The target is the dihydroorotate dehydrogenase electron transfer subunit from Chloroflexota, or possibly one domain of it.

Target sequence: MSILHNEVGRAGSLVLPTPFPIRTVEIDNYRTKTFTLDLSLNAQPGQFVMAWLPRFDEKPFSLVSADPVTLMVTAVGPFTNLLHGMGPGDLLWIRGPFGKGYRLPDRVLRVAFVGGGYGVAPLLWLARAWRQKLKALTVIIGAGTAADLLYFNRFSALKKNEKGGSARIDLLTCTEDGSAGYAGRVTDLLADSLAPGEIDLVCACGPHGMLAAIDRLGHEQGVPRQLSWEAYMRCAVGICGSCELNGSVLCLDGPVLEHR

Starting minibinder sequence: MSKVRKRLLRLLSFLLEKNPGYTEENKKKLESMSDEQLRRLYDLVKEAWDKAREEIQKEAGKFENPEELPKWIQDDIEKPFYKYVFEKFREI

Computed backbone of the complex, before any changes:
């Protein structure tokens, strides 16, 4: 990769869509790929970008990394199917970062991350960012099936690299059909993890039903939650209002919302 | 303060801060503007933003070397857009 590409791609934030080459594509499973771009942004875990394909569509993606910009893309519709056909050197148009990310409160040292499906994307970055600040990190990832579990190997690599001074990482997996890990839902594992009273904060990203269940569980246990909600995004800058959720405009106030 | 006013102030502040000439005194001016003034500025900004996106979409395919696009967008589209937003803000 030339120095010129990296320097051209460095930006604090982008209001208008700007094209950058795809640098690498890694296959994660049968329908998910991780794209790294020749672009670096000044962003925080839990923020997102809008990826644009001119004359076609524009979709939000939570960042796996900002330096370089890294997006996990699961093929779930026409836009992501088209993006899956792209490779190194092809242009993806980016604007962002947008939204507010996760925040580590003072005195919080023991945290649980809960990711469902492709919601694991921002949590991988969050783990890398917080591991030196925490004593313990419990990571729970789940999917419908073993084939749909994402980023297990990437979280395992973080666990294998733990040393003195960084968080002890416990990695738990589940599948709803029982094909891998615990047979059940992430909330079952989270409840078990919360029961000893040794988790100070829950950070989560995934389907709305999962987040609602985590919110209820955290409320019952008196544990604060930071939950990244998904909504339909068009403008991402607060103009259109399509990303409103229960009175919050997610592109401005979220997507990560604090729940107490 | 109304939800609409809050959204307009947040958006306009974000865009105006891209100008190196935007000061604390400008911020106070923005926060003191009436709802009608904020709406007028927003309408101008939205029109310019839509035109900038349309221009990028229309002209980007004309570049033989895609590596020129980020600089062209920055210099010929974004900087004039931020300047326009600031100029309209000052005129109100």
């Amino acid at each position: 990769m030339s120095i010129l590409h990296n320097e051209v791609g460095r930006a604090g934030s982008l209001v208008l869509p700007t094209p950058f080459p795809i640098r690498t594509v890694e296959i994660d499973n049968y329908r998910t790929k991780t794209f790294t771009l020749d672009l670096s942004l000044n962003a925080q875990p839990g923020q997102f970008v809008m990826a644009w394909l001119p004359r076609f569509d524009e979709k939000p993606f939570s960042l796996v990394s900002a330096d370089p910009v890294t997006l996990m893309v699961t093929a779930v519709g026409p836009f992501t199917n088209l993006l899956h056909g792209m490779g190194p050197g092809d242009l993806l148009w980016i604007r962002g970062p947008f939204g507010k990310g996760y925040r580590l409160p003072d005195r919080v040292l023991r945290v649980a991350f809960v990711g469902g499906g492709y919601g694991v994307a921002p949590l991988l970055w969050l783990a890398r960012a917080w591991r030196q600040k925490l004593k313990a990190l419990t990571v729970i990832i789940g999917a419908g099936t073993a084939a749909d579990l994402l980023y297990f190997n990437r979280f395992s690599a973080l666990k294998k690299n733990e040393k003195g001074g960084s968080a002890r990482i416990d990695l738990l997996t589940c599948t709803e059909d029982g094909s891998a890990g615990y047979a059940g839902r992430v909330t079952d594992l989270l409840a078990d993890s919360l029961a000893p009273g040794e988790i100070d904060l829950v950070c989560a990203c995934g389907p709305h039903g999962m987040l609602a269940a985590i919110d209820r569980l955290g409320h019952e246990q008196g544990v604060p939650r930071q939950l990244s909600w998904e909504a339909y995004m068009r403008c991402a800058v607060g103009i259109c209002g399509s990303c409103e959720l229960n009175g919050s405009v997610l592109c401005l106030d979220g997507p990560v919302l604090e729940h107490r | 303060m109304s939800k609409v006013r809050k959204r307009l102030l947040r958006l306009l502040s974000f865009l105006l801060e891209k100008n190196p000439g935007y000061t604390e005194e400008n911020k106070k001016k923005l926060e003191s503007m009436s709802d009608e003034q904020l709406r007028r500025l927003y309408d101008l900004v939205k029109e310019a933003w839509d035109k900038a996106r349309e221009e990028i979409q229309k002209e980007a395919g004309k570049f033989e070397n895609p590596e020129e696009l980020p600089k062209w967008i920055q210099d010929d589209i974004e900087k004039p857009f931020y300047k326009y937003v600031f100029e309209k803000f000052r005129e109100i």

All structures and binding changes described here are computed predictions, not experimental observations.

## Variant 1: position 18

Changing the binder's K to Q at position 18 is predicted to be harmful. K18, in helix 1, only grazes target S13, and the variant cannot be placed reliably on the target. So faint a contact does little to explain the result. The starting design remains the template on which changes are made.

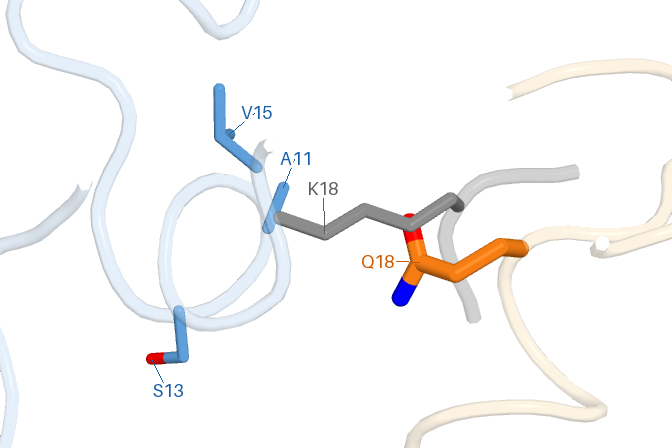
K to Q at binder position 18 near target A11, S13 and V15, with the old side chain in gray, the new one in orange and the target's residues in blue. In every panel, a dashed line is a polar contact in that particular model; the description keeps to bonds found in a majority of the models.

## Variant 2: position 61

G to E at position 61 is predicted to be helpful. The glycine, in helix 3, has no consistent partner, whereas glutamate just reaches target R55. The gain may come from placing a negative charge near that arginine, or from glutamate's greater preference for helices. This variant becomes the template.

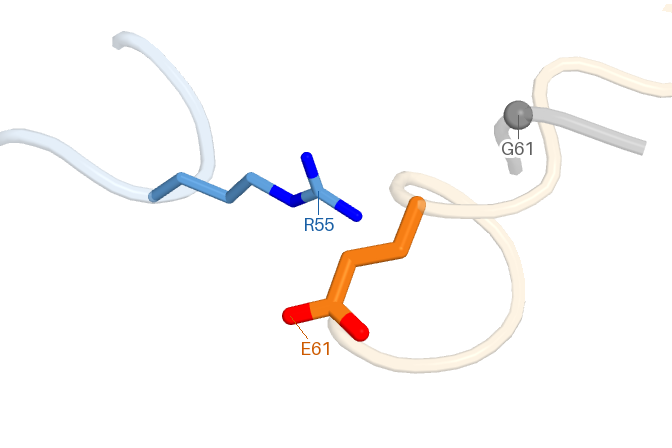
G to E at binder position 61, with target R55.

## Variant 3: positions 6, 18 and 61

Together, K to H at position 6, K to E at position 18 and E to Q at position 61 are predicted to be very harmful. In the template, K6 makes no lasting contact, K18 hydrogen-bonds to target S13, and E61 brushes target R55. The variant reverses the charge at 18 and removes it at 61, but its placement is too uncertain to show which change matters. None is kept.

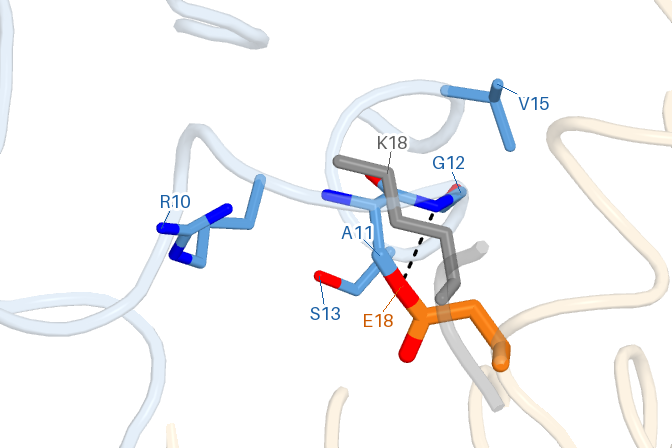
K to E at binder position 18, beside target R10, A11, G12, S13 and V15.

## Variant 4: positions 11, 53, 56 and 78

This variant combines L to I at position 11, R to F at position 53, I to D at position 56 and E to D at position 78. It is predicted to be very harmful, and no dependable bound structure emerges.

All four original residues touch the target. L11 lies against target V237 and I239, R53 forms a salt bridge with target E58, I56 rests on target L16 and W93, and E78 hydrogen-bonds to the backbone of target V15. Losing the salt bridge and putting a charge on a hydrophobic patch are both plausible costs, though neither is isolated. The template stays.

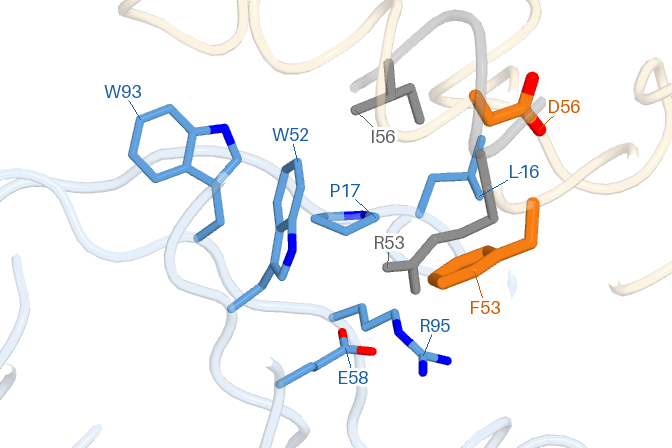
R to F at binder position 53 and I to D at position 56, with target L16, P17, W52, E58, W93 and R95.

## Variant 5: position 11

The change from L to A at position 11 is predicted to be helpful. Leucine contacts target V237 and I239, while alanine sits against G238 and I239. Binder R7 also gains a contact with target G241, although binder P70 loses one with target P19. The smaller side chain may let helix 1 fit more snugly against this glycine-containing target loop. A11 is carried forward.

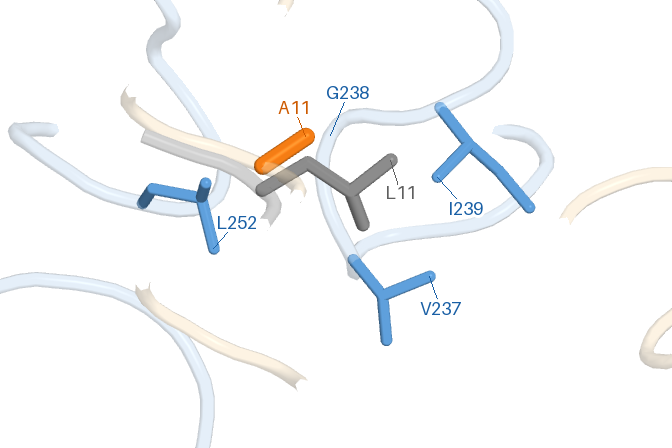
L to A at binder position 11, with target V237, G238, I239 and L252.

## Variant 6: position 78

E to Y at position 78, in helix 4, is predicted to be very harmful. Glutamate touches target V15 and L16 and hydrogen-bonds to the V15 backbone. Tyrosine keeps only the L16 contact. Binder Y82 also loses target V15, and binder R7 and A11 lose target G241 and I239, respectively. The bulky ring seems a poor substitute for a carboxylate that can accept a backbone hydrogen bond, and E78 is retained.

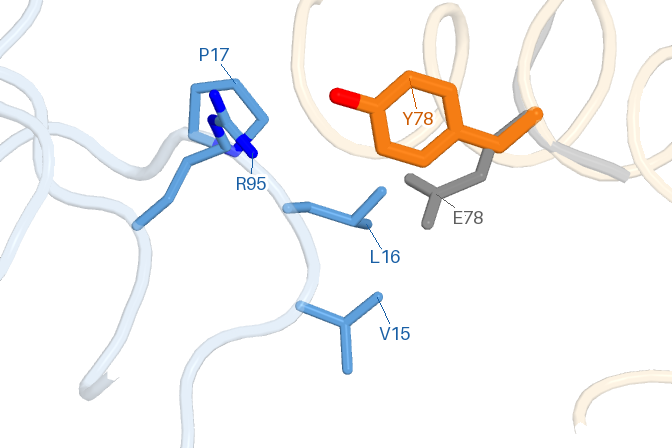
E to Y at binder position 78 near target V15, L16, P17 and R95, with the old binder overlaid on the new pose.

## Variant 7: position 13

Replacing S with G at position 13 is predicted to be harmless, leaving the design about level with the template. Neither residue has a regular partner on the target, which fits a neutral result. New contacts from binder R53, A60 and E61 to target L16, P54 and R55 bring no clear benefit, and the change is not adopted.

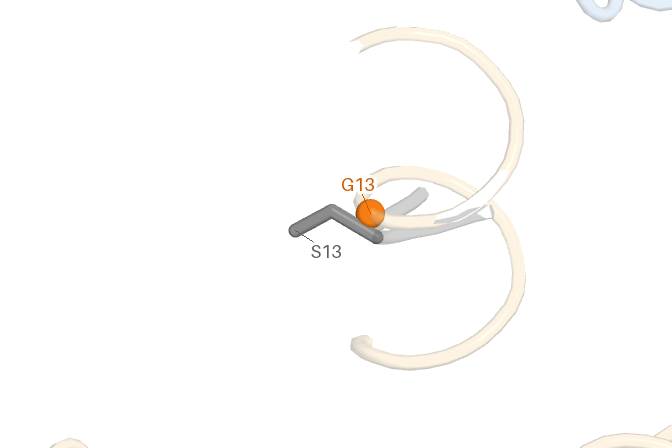
S to G at binder position 13, with no target residue near enough to be drawn.

## Variant 8: positions 11, 42, 57 and 77

A to L at position 11, Y to R at position 42, Q to T at position 57 and I to P at position 77 are jointly predicted to be very harmful. L11 touches the same target residues as alanine, G238 and I239. Y42 lies against target I239 and hydrogen-bonds to its backbone, but arginine hardly reaches it. Threonine gives up Q57's contacts with target W52 and R55, including a hydrogen bond to the R55 backbone. P77 meets target L16 more fully than isoleucine does, yet proline may distort helix 4.

The binder shifts on the target, and its R10 and F14 lose target D253 and L252. The blame cannot be assigned to one change, and all four are dropped.

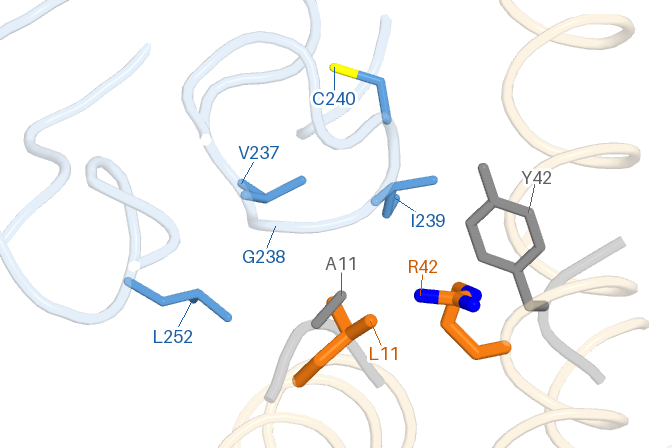
A to L at binder position 11 and Y to R at position 42, with target V237, G238, I239, C240 and L252.

## Variant 9: position 46

At position 46, K to I is predicted to be harmful. Both side chains touch target I239, but with isoleucine, binder W49 loses that same residue, and binder R10 and F14 lose target D253 and L252. Lysine's flexible chain may already supply the needed hydrophobic contact while accommodating its neighbours better than a branched residue can. K46 stays.

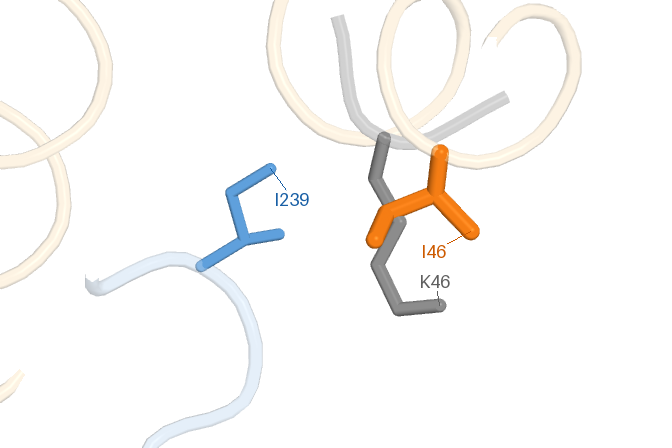
K to I at binder position 46, with target I239.

## Variant 10: position 57

Q to W at position 57 is predicted to be very harmful. Tryptophan still touches target W52 and R55 and adds P54, but it lacks glutamine's hydrogen bond to the R55 backbone. Farther away, binder R10, F14 and P66 lose target D253, L252 and L91. Extra surface apparently cannot replace a well-placed polar group here, and the template is unchanged.

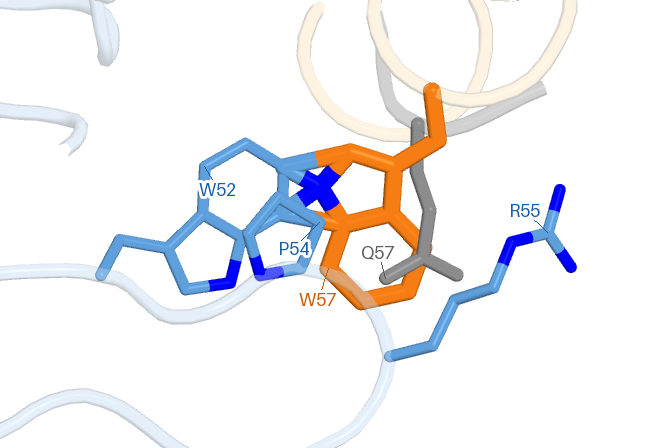
Q to W at binder position 57, with target W52, P54 and R55.

## Variant 11: positions 3, 8, 18 and 60

The combination of K to R at position 3, L to Q at position 8, K to Q at position 18 and A to S at position 60 is predicted to be helpful. K18 only skims target A11 and V15, whereas Q18 contacts target G9 and hydrogen-bonds to the backbone of target A11. R3 lightly touches target E244 and G247, where lysine rests against G247. Position 8 stays out of contact, and serine at 60 keeps alanine's contact with target W93.

The same change at 18 is predicted to be harmful alone in variant 1, so either its effect depends on the surrounding sequence or the other changes outweigh it. All four enter the template.

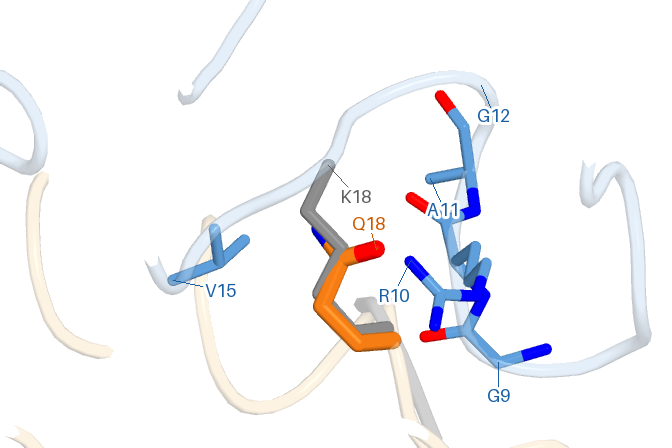
K to Q at binder position 18, with target G9, R10, A11, G12 and V15.

## Variant 12: positions 7, 46 and 57

R to L at position 7, K to D at position 46 and Q to L at position 57 are predicted to be very harmful as a set. L7 keeps target V249 but loses G241. D46 retains target I239 and gains a salt bridge with target R234. L57, like tryptophan, adds target P54 at the expense of the hydrogen bond to the R55 backbone. Binder R10 and F14 also lose target D253 and F98. The change at 57 is a reasonable suspect, although it is not isolated here. The set is discarded.

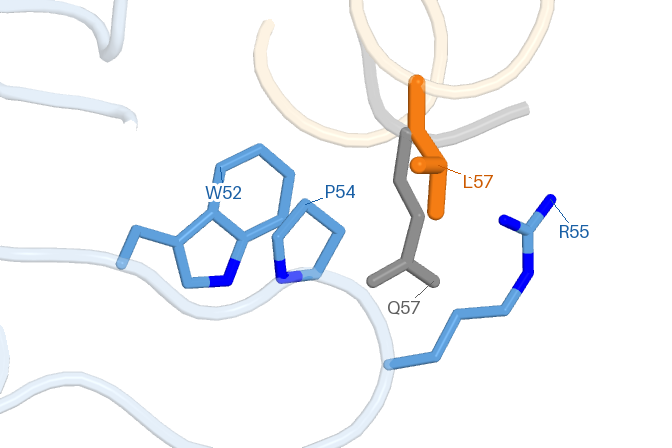
Q to L at binder position 57, with target W52, P54 and R55.

## Variant 13: position 53

Changing R to W at position 53 is predicted to be very harmful. Arginine touches target P17 and pairs with target E58, despite the like charge of target R95 nearby. Tryptophan spreads across target L16, P17, W52, E58 and R95 but cannot form the salt bridge, and binder Q57 loses its hydrogen bond to the target R55 backbone. These polar interactions appear to be worth more than the wider contact, so R53 remains.

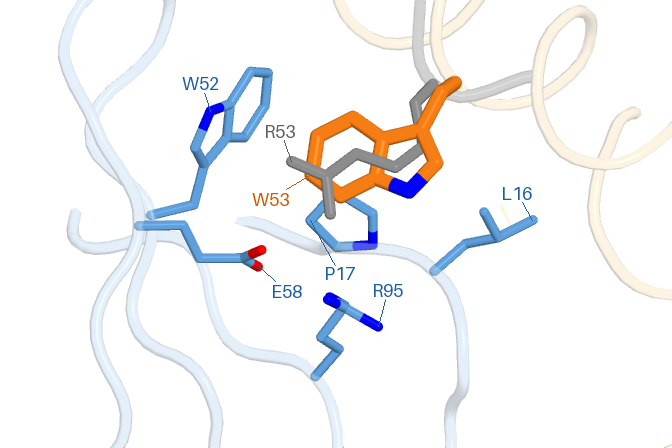
R to W at binder position 53, with target L16, P17, W52, E58 and R95.

## Variant 14: positions 6, 42 and 52

Taken together, K to R at position 6, Y to F at position 42 and A to T at position 52 are predicted to be helpful. Arginine at 6 grazes target G247, as lysine does, and threonine at 52 keeps alanine's contact with target L16. F42 stays against target I239 without tyrosine's hydrogen bond, suggesting that the bond is dispensable.

Elsewhere, binder R7 gains a salt bridge with target E244, and binder Q18 and W49 reach target V15, while binder A11 and W49 lose target I239 and C235, respectively. No single change can be credited, and the variant becomes the template.

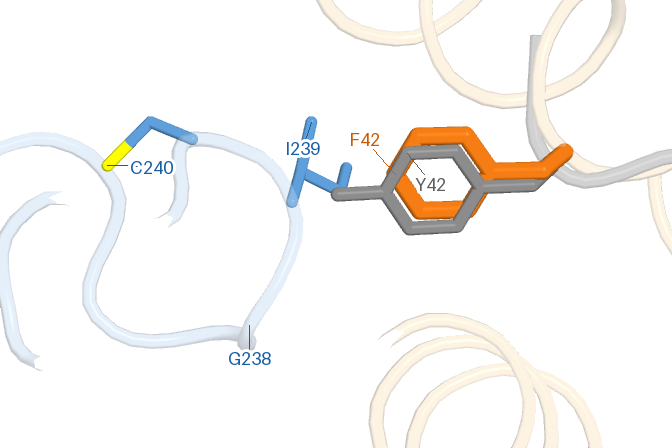
Y to F at binder position 42, with target G238, I239 and C240.

## Variant 15: position 53

On this template, R to W at position 53 is predicted to be very harmful. Tryptophan contacts target P17, W52, E58 and R95, but the salt bridge to E58 disappears, as does binder Q57's hydrogen bond to the target R55 backbone. Binder R7 also loses its salt bridge with target E244. The agreement with variant 13 supports a need for the charge pair, and the change is rejected.

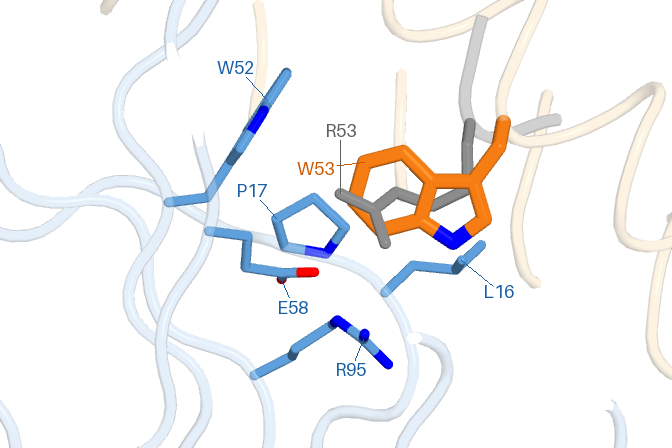
R to W at binder position 53, shown with target L16, P17, W52, E58 and R95.

## Variant 16: positions 40, 53 and 77

With R to E at position 40, R to W at position 53 and I to M at position 77, the variant is predicted to be very harmful. Position 40 makes no consistent contact either way, and methionine at 77 touches target L16 as lightly as isoleucine does. W53 again forfeits the salt bridge with target E58, and binder W49 loses target R95. Given its effect alone, tryptophan is probably enough to explain the result. The template is kept.

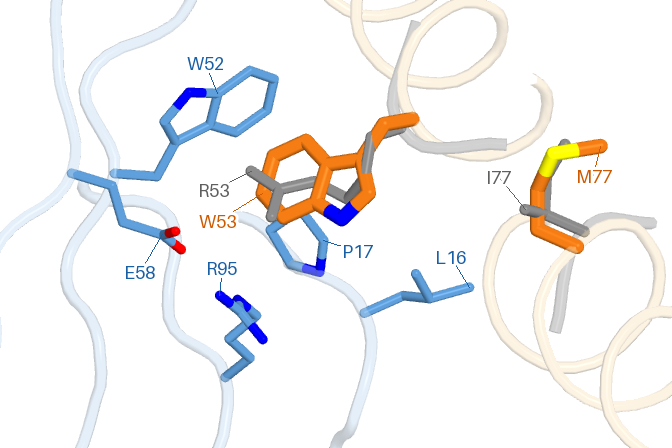
R to W at binder position 53 and I to M at position 77, with target L16, P17, W52, E58 and R95.

## Overall design and target preferences

The best design is variant 14, which also carries the changes from variants 2, 5 and 11. It is predicted to be far better than the starting design, with a confidently modelled interface.

Final sequence: MSRVRRRQLRALSFLLEQNPGYTEENKKKLESMSDEQLRRLFDLVKEAWDKTREEIQKESEKFENPEELPKWIQDDIEKPFYKYVFEKFREI

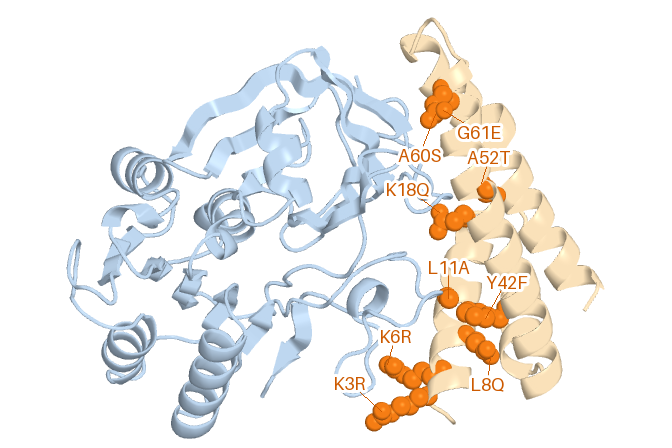
The whole final complex, with the target in pale blue, the binder in pale orange and the side chains that differ from the start as orange spheres.

The predictions favor a hydrophobic interface supported by specific polar contacts. Binder F14, F42, W49 and the chain of K46 cover a surface that includes target V15, L16, F98, V237, I239 and L252. Binder I56, L69 and I73 gather around target W93. Most of these residues are never varied alone, so their importance is inferred from the modelled structure. At binder position 11, small alanine is preferred to leucine beside target G238.

Among the polar positions, the predictions favor binder R53 opposite target E58, Q57 for its hydrogen bond to the target R55 backbone, and E61, which forms a salt bridge with target R55 in the final model. Binder R7 and R10 pair with target E244 and D253. Glutamate is preferred at binder position 78 beside target L16, although its backbone hydrogen bond is not seen in the final model.

The changes to avoid, according to the predictions, are large aromatic residues at binder positions 53, 57 and 78, and isoleucine at 46. On this target, touching more residues does not appear to compensate for losing a salt bridge or a backbone hydrogen bond at positions 53 and 57.